Binder mutations against a Cyclobacteriaceae 4'-phosphopantetheinyl transferase superfamily protein

Target sequence: MKSFIGTDIESIERFQRLWTKKPHLLEKLFFSSELEKAKSSNHSAKHLTGLWCAKEAVLKAFAPVLELEVTLIEITKNPKGYPEAIIHHSEISSINYHLSISISHTGEMATATALVQILR

Starting binder sequence: QRRPSFSDRMQELFRAVEALIQEADDDDDLIVAEFLYEILQRFGSRSTRRELRRLRRLLERQIERRRQ

Backbone model:
């Protein structure tokens, strides 16, 4: 089994500015499912920043195995409330893997870590 | 005729950022554009390299124009 890690950190204020000034561009970065959940949250920009960090972390973790596009990584939540991803790539089903994602916020920043474990 | 080797979603994102840069009305538009460019730059792959260079040149041109 091989393991790969990706991480990302991003300013919430930068996504707040995007949310406030150019919200239509968010549809180019996020799936509708992700935007719907962010709109229902207490702090939409904070929520979206965490999701973006998660997409970047997943992309980085997968880089040794499969080149992904960040716009094609959809962050979801399992029934227990943990983040998961749907990876919209034609080759993803041919890879036997486990993916773990963690998202955290502190003050003005969001961060995420992704662990990809390749199974045989 | 050049076809990027990336998805329609990514192509639409590059076009949207280009439009934002070209149509920038104030400094906030350029701040948002710079942020989105930084996001796209982190992908730094061979498939996006040409588009990133194009966006960078456009962004630099608009910054220069607004100094006048």
């Amino acid at each position: 089994m091989k393991s790969f890690i990706g991480t990302d950190i991003e300013s919430i204020e930068r996504f707040q500015r995007l949310w406030t000034k150019k919200p239509h561009l968010l549809e180019k970065l996020f799936f509708s499912s992700e935007l719907e959940k962010a709109k229902s949250s207490n702090h939409s920009a904070k929520h979206l920043t965490g999701l973006w960090c998660a997409k970047e972390a997943v992309l980085k973790a997968f880089a040794p195995v499969l080149e992904l596009e960040v716009t094609l990584i959809e962050i979801t939540k399992n029934p227990k409330g943990y983040p998961e991803a749907i990876i919209h790539h034609s080759e993803i089903s041919s890879i036997n893997y486990h993916l773990s994602i963690s998202i955290s916020h502190t003050g003005e920043m969001a961060t995420a870590t992704a662990l990809v474990q390749i199974l045989r | 005729q050049r076809r990027p080797s990336f998805s329609d979603r990514m192509q639409e994102l590059f076009r949207a950022v280009e439009a934002l840069i070209q149509e920038a009305d104030d400094d906030d538009d350029l701040i948002v554009a710079e942020f989105l460019y930084e996001i796209l730059q982190r992908f730094g792959s061979r498939s996006t390299r040409r588009e990133l260079r194009r966006l960078r040149r456009l962004l630099e041109r608009q910054i220069e124009r607004r100094r006048q």

The site on this transferase superfamily protein includes a basic stretch (R14, R17, K21, K22, K28), hydrophobic residues (F15, L18, L25, L29, W52), an acidic patch (D8, E10, E56) and the E69 to L72 loop. The 68-residue minibinder meets it mainly through its first two helices. All structures are computed, and every binding outcome is a prediction from scoring a modelled interface, not a measurement. Mutations always refer to the binder.

The first variant, F43H, replaces a helix 2 phenylalanine that rests against target W52, L59 and V70. Computed binding goes up, and this variant becomes the running best. The histidine keeps the V70 contact and hydrogen bonds to target E56, while binder L36 and I39 reach target L18 and L29, respectively. A polar ring probably suits this border between hydrophobic and acidic surface.

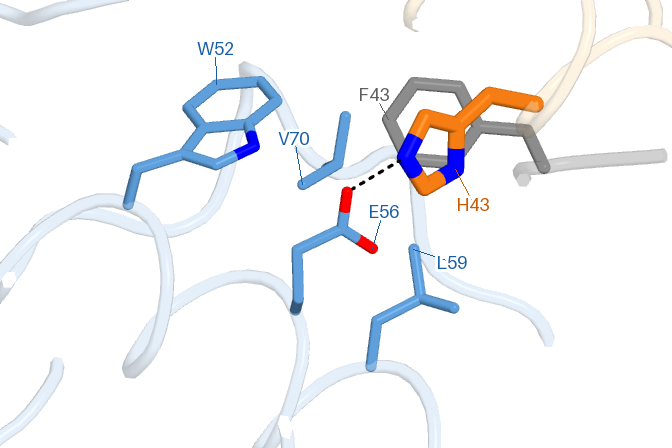
F43H with the old side chain in gray, the new one in orange, and target W52, E56, L59 and V70 in blue. Throughout, dashed lines are the polar contacts of just the one model drawn; the text counts only contacts that most of the models share.

R2Q alters an N-terminal loop arginine that has no persistent target contact. Predicted binding is essentially unchanged, and the mutation is not kept. The glutamine also finds no partner, which likely explains the indifference.

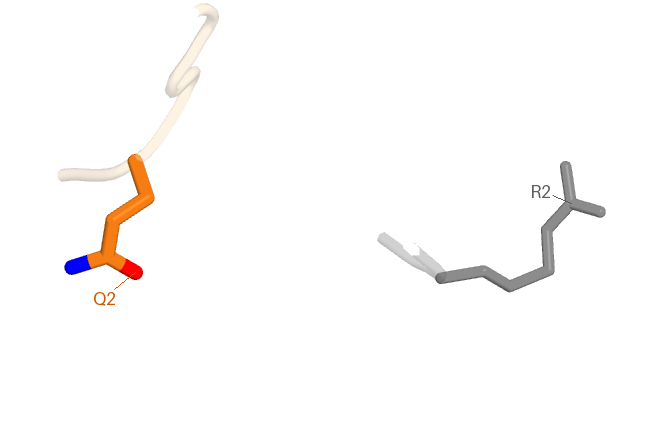
R2Q, with the old binder laid onto the new pose and no target residue near enough to draw.

In helix 1, L13F enlarges a leucine lying against target K28 and L29. The variant is about level by the score, so leucine stays. The ring touches the same residues and binder A16 now meets target K28, suggesting room for extra bulk but little reward for it.

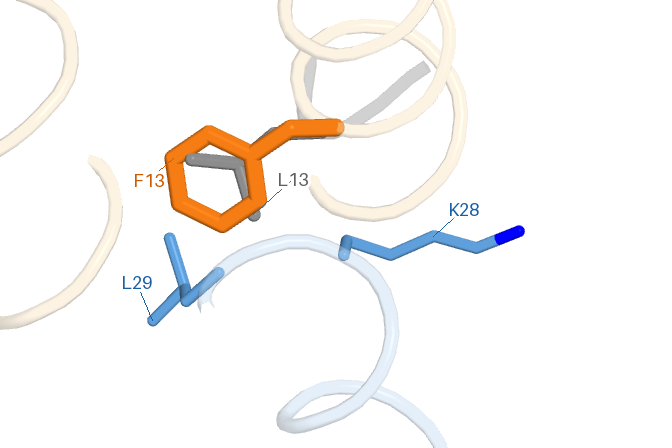
L13F beside target K28 and L29.

The next variant combines S7K, I39F and H43Q. In the running best, the loop serine touches target E69, the helix 2 isoleucine meets L29 and W52, and the histidine engages E56 and V70. The modelled interaction gets much weaker. The lysine has no steady partner, the phenylalanine lies against target E10, F15 and W52, and the glutamine hydrogen bonds to the V70 backbone instead of E56. Losing the E56 bond may contribute, but the three effects cannot be separated.

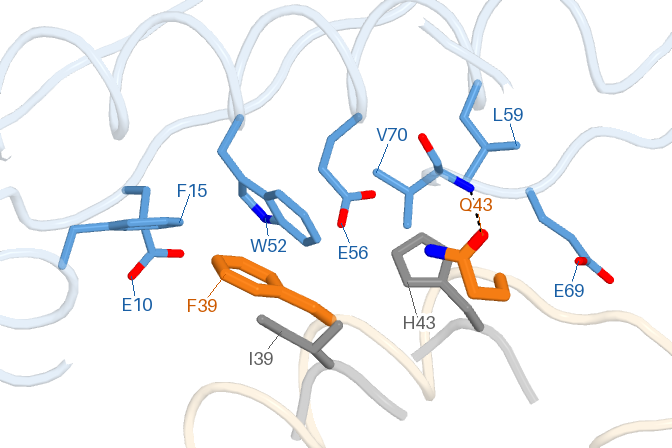
H43Q and I39F among target E10, F15, W52, E56 and V70.

S7K appears again with M10R and H43V, at residues that touch target E69, T71, and E56 with V70, respectively. Computed binding goes down sharply. The lysine is again unengaged, the helix 1 arginine only grazes target E69, and the valine keeps V70 but cannot hydrogen bond to E56. The added positive charges form no salt bridge, so they apparently do little to offset the lost contacts.

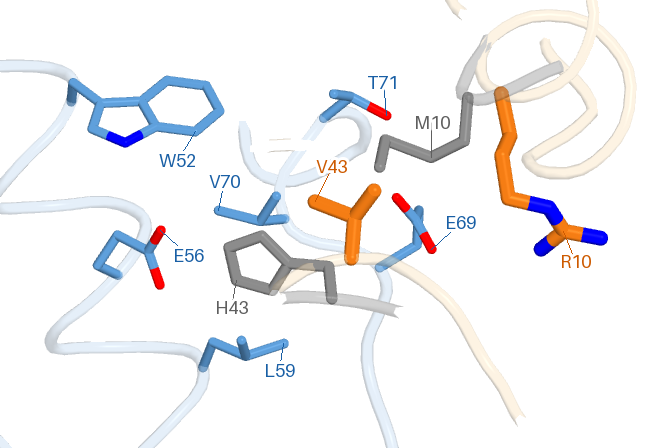
H43V and M10R near target E56, E69, V70 and T71.

R42S removes a helix 2 arginine that forms salt bridges with target E10 and E56. Predicted binding holds roughly steady, and the running best is retained. The serine merely brushes E56, so these bridges seem to bring little net benefit, perhaps because pairing charges also means stripping water from them.

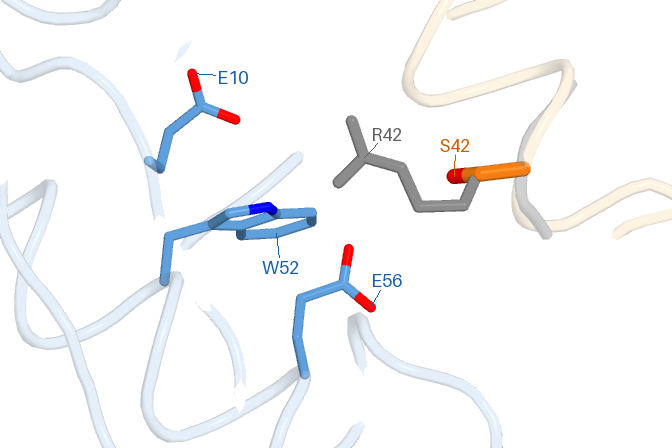
R42S with target E10, W52 and E56.

S7R, V32F and F35G change the serine beside target E69, a helix 2 valine against R17 and L18, and a helix 2 phenylalanine covering E10, R14 and F15. This variant is far inferior by the score. It cannot be placed reliably on the target, so its contacts are unknown. Glycine removes a broad packing surface and tends to destabilize helices, though crowding at position 32 or the loop arginine could also matter.

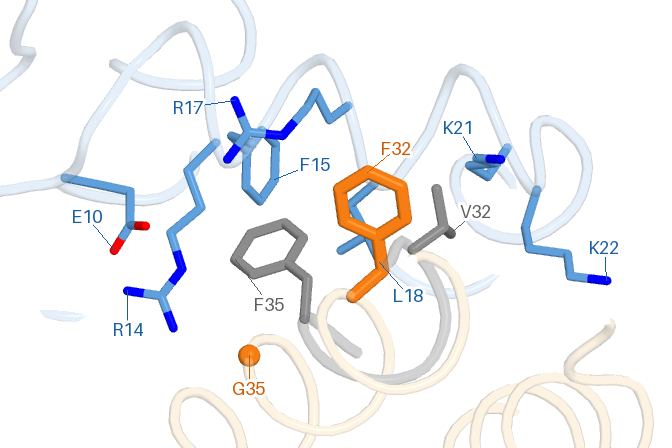
V32F and F35G with target E10, R14, F15, R17 and L18.

Another variant carries R9L, A16R and F35V. Binder R9, in helix 1, hydrogen bonds to the backbone of target E27, F30 and T71; binder A16 grazes target L25, and binder F35 covers target E10, R14 and F15. Together the mutations are predicted to diminish binding. The leucine touches target K28 without those hydrogen bonds, the new arginine rests on L25, and the valine reaches only R14. Lost backbone bonds and reduced packing are both plausible causes.

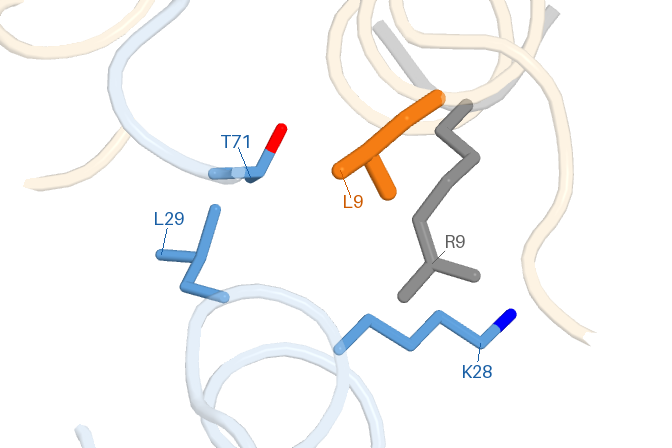
R9L near target K28, L29 and T71, with the old binder laid onto the new pose.

L55M falls in helix 3, where the leucine makes no lasting contact with the target. The modelled interaction stays about the same, and the mutation is left behind. Methionine is equally uninvolved, as expected away from the interface.

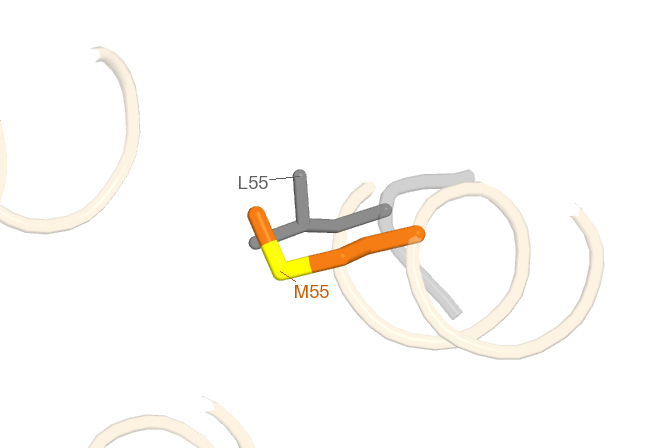
L55M, with no target residue close enough to show.

H43M alone replaces the histidine that bonds to target E56 and touches V70. Computed binding goes down by a large margin. Methionine retains V70 but loses the hydrogen bond, and binder M10 and I39 part from target T71 and L29. Along with F43H, this suggests that hydrophobic contact alone serves this position less well than a ring able to bond to E56.

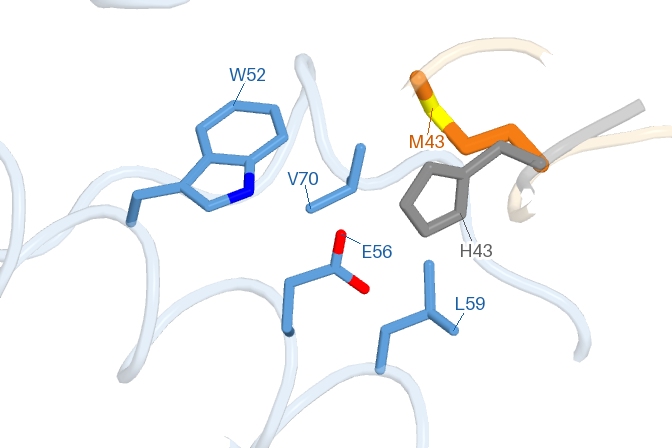
H43M among target W52, E56, L59 and V70.

R9F, M10V and I31S replace the arginine bonded to the target backbone, a methionine against target T71 and a helix 2 isoleucine against R17. The modelled interaction gets weaker. The phenylalanine lies on target K28, L29 and T71, the valine loses contact, and the serine touches and hydrogen bonds to R17. These new contacts may not make up for the arginine's backbone bonds, although that mutation is not isolated.

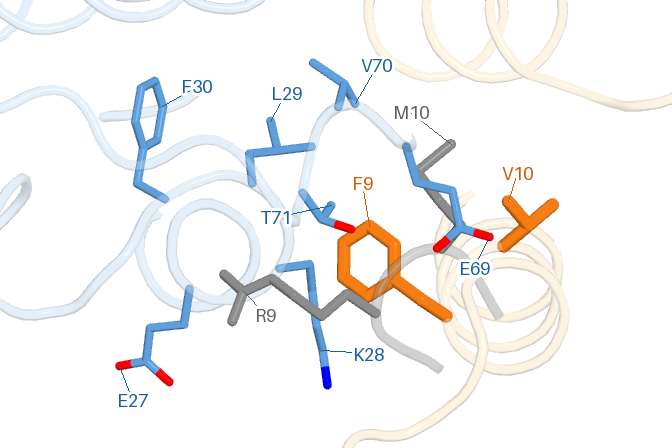
R9F and M10V with target E27, K28, L29, F30 and T71.

L13Q, L20Q and H43F affect helix 1 leucines that meet target K28 with L29, and K22, respectively, plus the histidine bonded to E56. The set is predicted to diminish binding greatly, and no dependable bound arrangement emerges. Restoring phenylalanine reverses the earlier predicted gain, and the polar glutamines may further erode helix 1 packing.

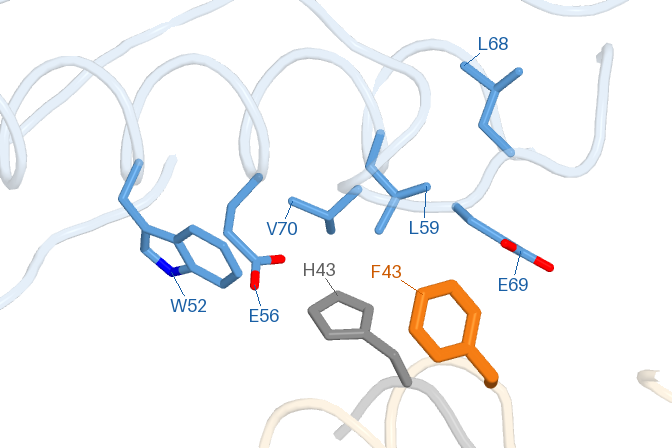
H43F with target W52, E56, L59 and V70.

V32L lengthens the valine that sits against target R17 and L18. By the score there is little difference, so valine remains. Leucine additionally reaches target K22, and the contacts do not explain why this brings no predicted gain.

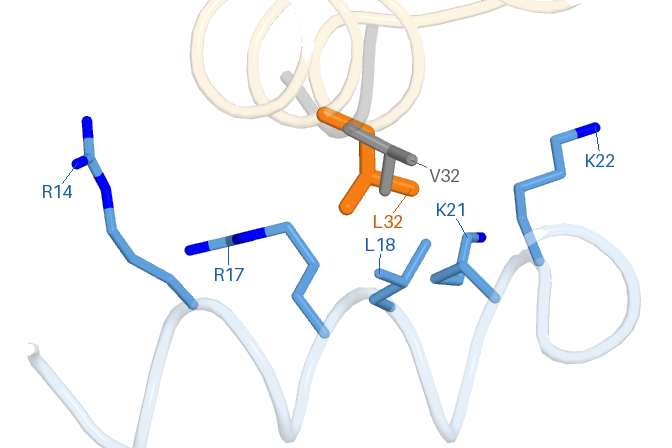
V32L near target R17, L18, K21 and K22.

D28E, V32I and R42K are conservative changes along helix 2. The aspartate forms salt bridges with target R17 and K21, the valine touches R17 and L18, and the arginine pairs with E10 and E56. The combination is predicted to boost binding, and all three join F43H in the running best. The glutamate lies along target R17 and K21 while keeping the R17 bridge, and the isoleucine adds K21. The lysine pairs with target D8 and E56, despite the like charge of K60 nearby. Binder D29 also gains a bridge to target K21, and binder F35 reaches target L18. A closer fit along the helix is plausible, but no single mutation can be credited.

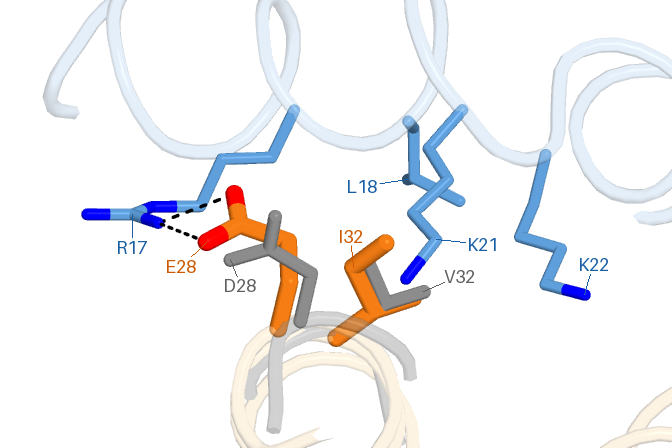
V32I and D28E beside target R17, L18, K21 and K22.

On this background, A16I, I32W and E38Q alter the alanine grazing target L25, the isoleucine against R17, L18 and K21, and a helix 2 glutamate paired with R14. Computed binding goes down steeply, and the binder's placement is too uncertain to assign contacts. Tryptophan may be too bulky here, and glutamine cannot form the salt bridge, but neither cause is established.

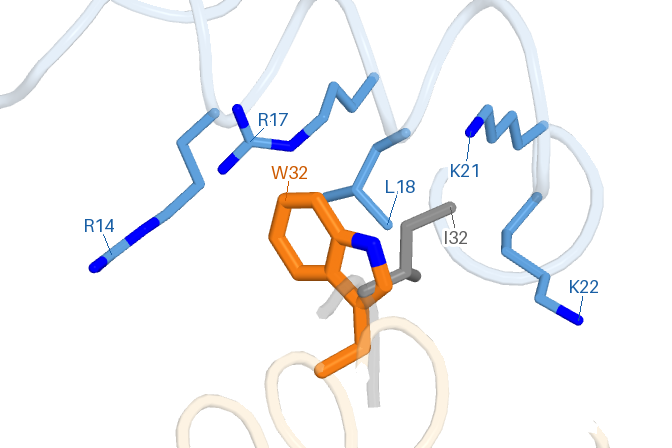
I32W with target R14, R17, L18, K21 and K22.

R9W, D26Y and F35E replace the backbone-bonding arginine, a loop aspartate paired with target K21, and the phenylalanine on E10, R14, F15 and L18. The result is inferior by the score. Tryptophan rests on target E69, V70 and T71 without the hydrogen bonds, and tyrosine finds no steady partner. The glutamate makes a backbone hydrogen bond with target R14 and a salt bridge with R17, which seem insufficient to repay the combined losses.

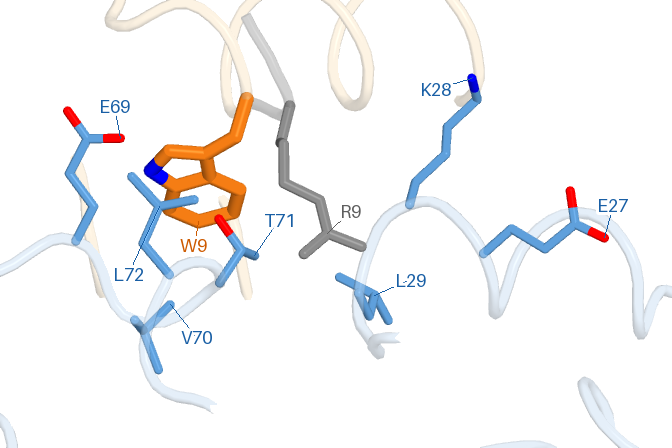
R9W near target E27, E69, V70, T71 and L72.

R9K, F35K and I39V change the same arginine and phenylalanine, along with the isoleucine against target L29 and W52. The modelled interaction gets far weaker. Binder K9 touches target T71 and L72 but makes no backbone bonds, binder K35 scarcely reaches target R14, and the valine keeps only W52. Positive charge alone does not reproduce the arginine's contacts, and thinner helix 2 packing probably adds to the cost.

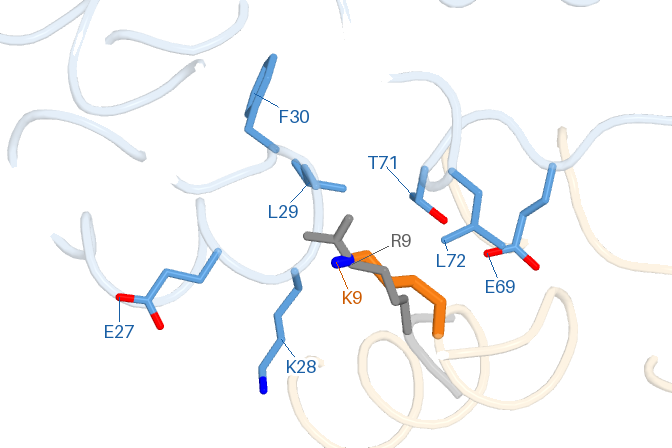
R9K with target E27, F30, T71 and L72.

E12S shortens a helix 1 glutamate that lies against target K28 and forms a salt bridge with it. Computed binding hardly moves, and glutamate is kept. The serine hydrogen bonds to the same lysine, which may compensate.

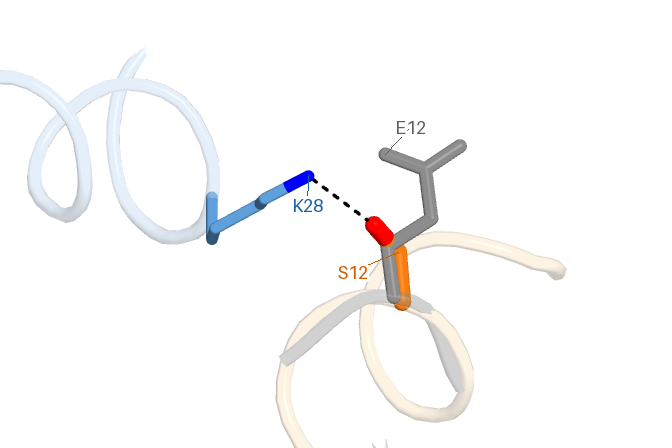
E12S beside target K28.

The overall best design carries D28E, V32I, R42K and F43H. It is far superior to the start by the score, and its interface is predicted with confidence.

Final binder sequence: QRRPSFSDRMQELFRAVEALIQEADDDEDLIIAEFLYEILQKHGSRSTRRELRRLRRLLERQIERRRQ

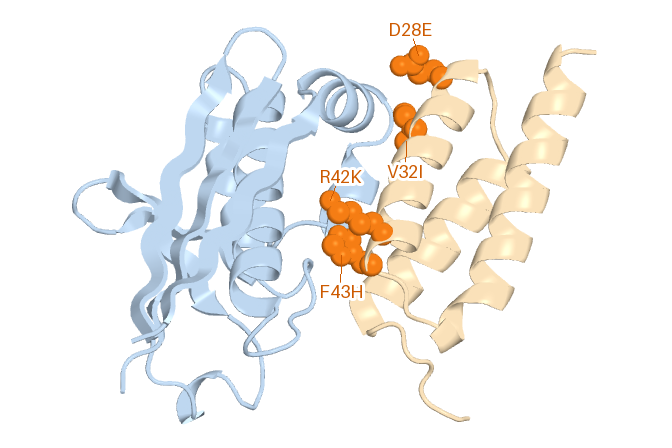
The final complex, with the target in pale blue, the binder in pale orange and side chains that differ from the start as orange spheres.

The predictions favor a binder whose helix 2 presents a hydrophobic face: an aromatic ring at 35 over target R14, F15 and L18, and medium aliphatic side chains at 32, 36 and 39. The clearest single preference is histidine at 43, bonded to target E56. In helix 1 they favor arginine at 9 for the target backbone and hydrophobic residues at 13 and 20. Acidic residues at 26, 28, 29 and 38 complement the target's basic stretch, and lysine at 42 suits its acidic patch, although serine is tolerated at 42, as at 12.

The predictions disfavor methionine or phenylalanine at 43. On evidence from combined mutations only, they also argue against replacing binder R9, putting small or charged residues at 35, placing large aromatics at 32, making 13 and 20 polar, or adding positive charge at 7.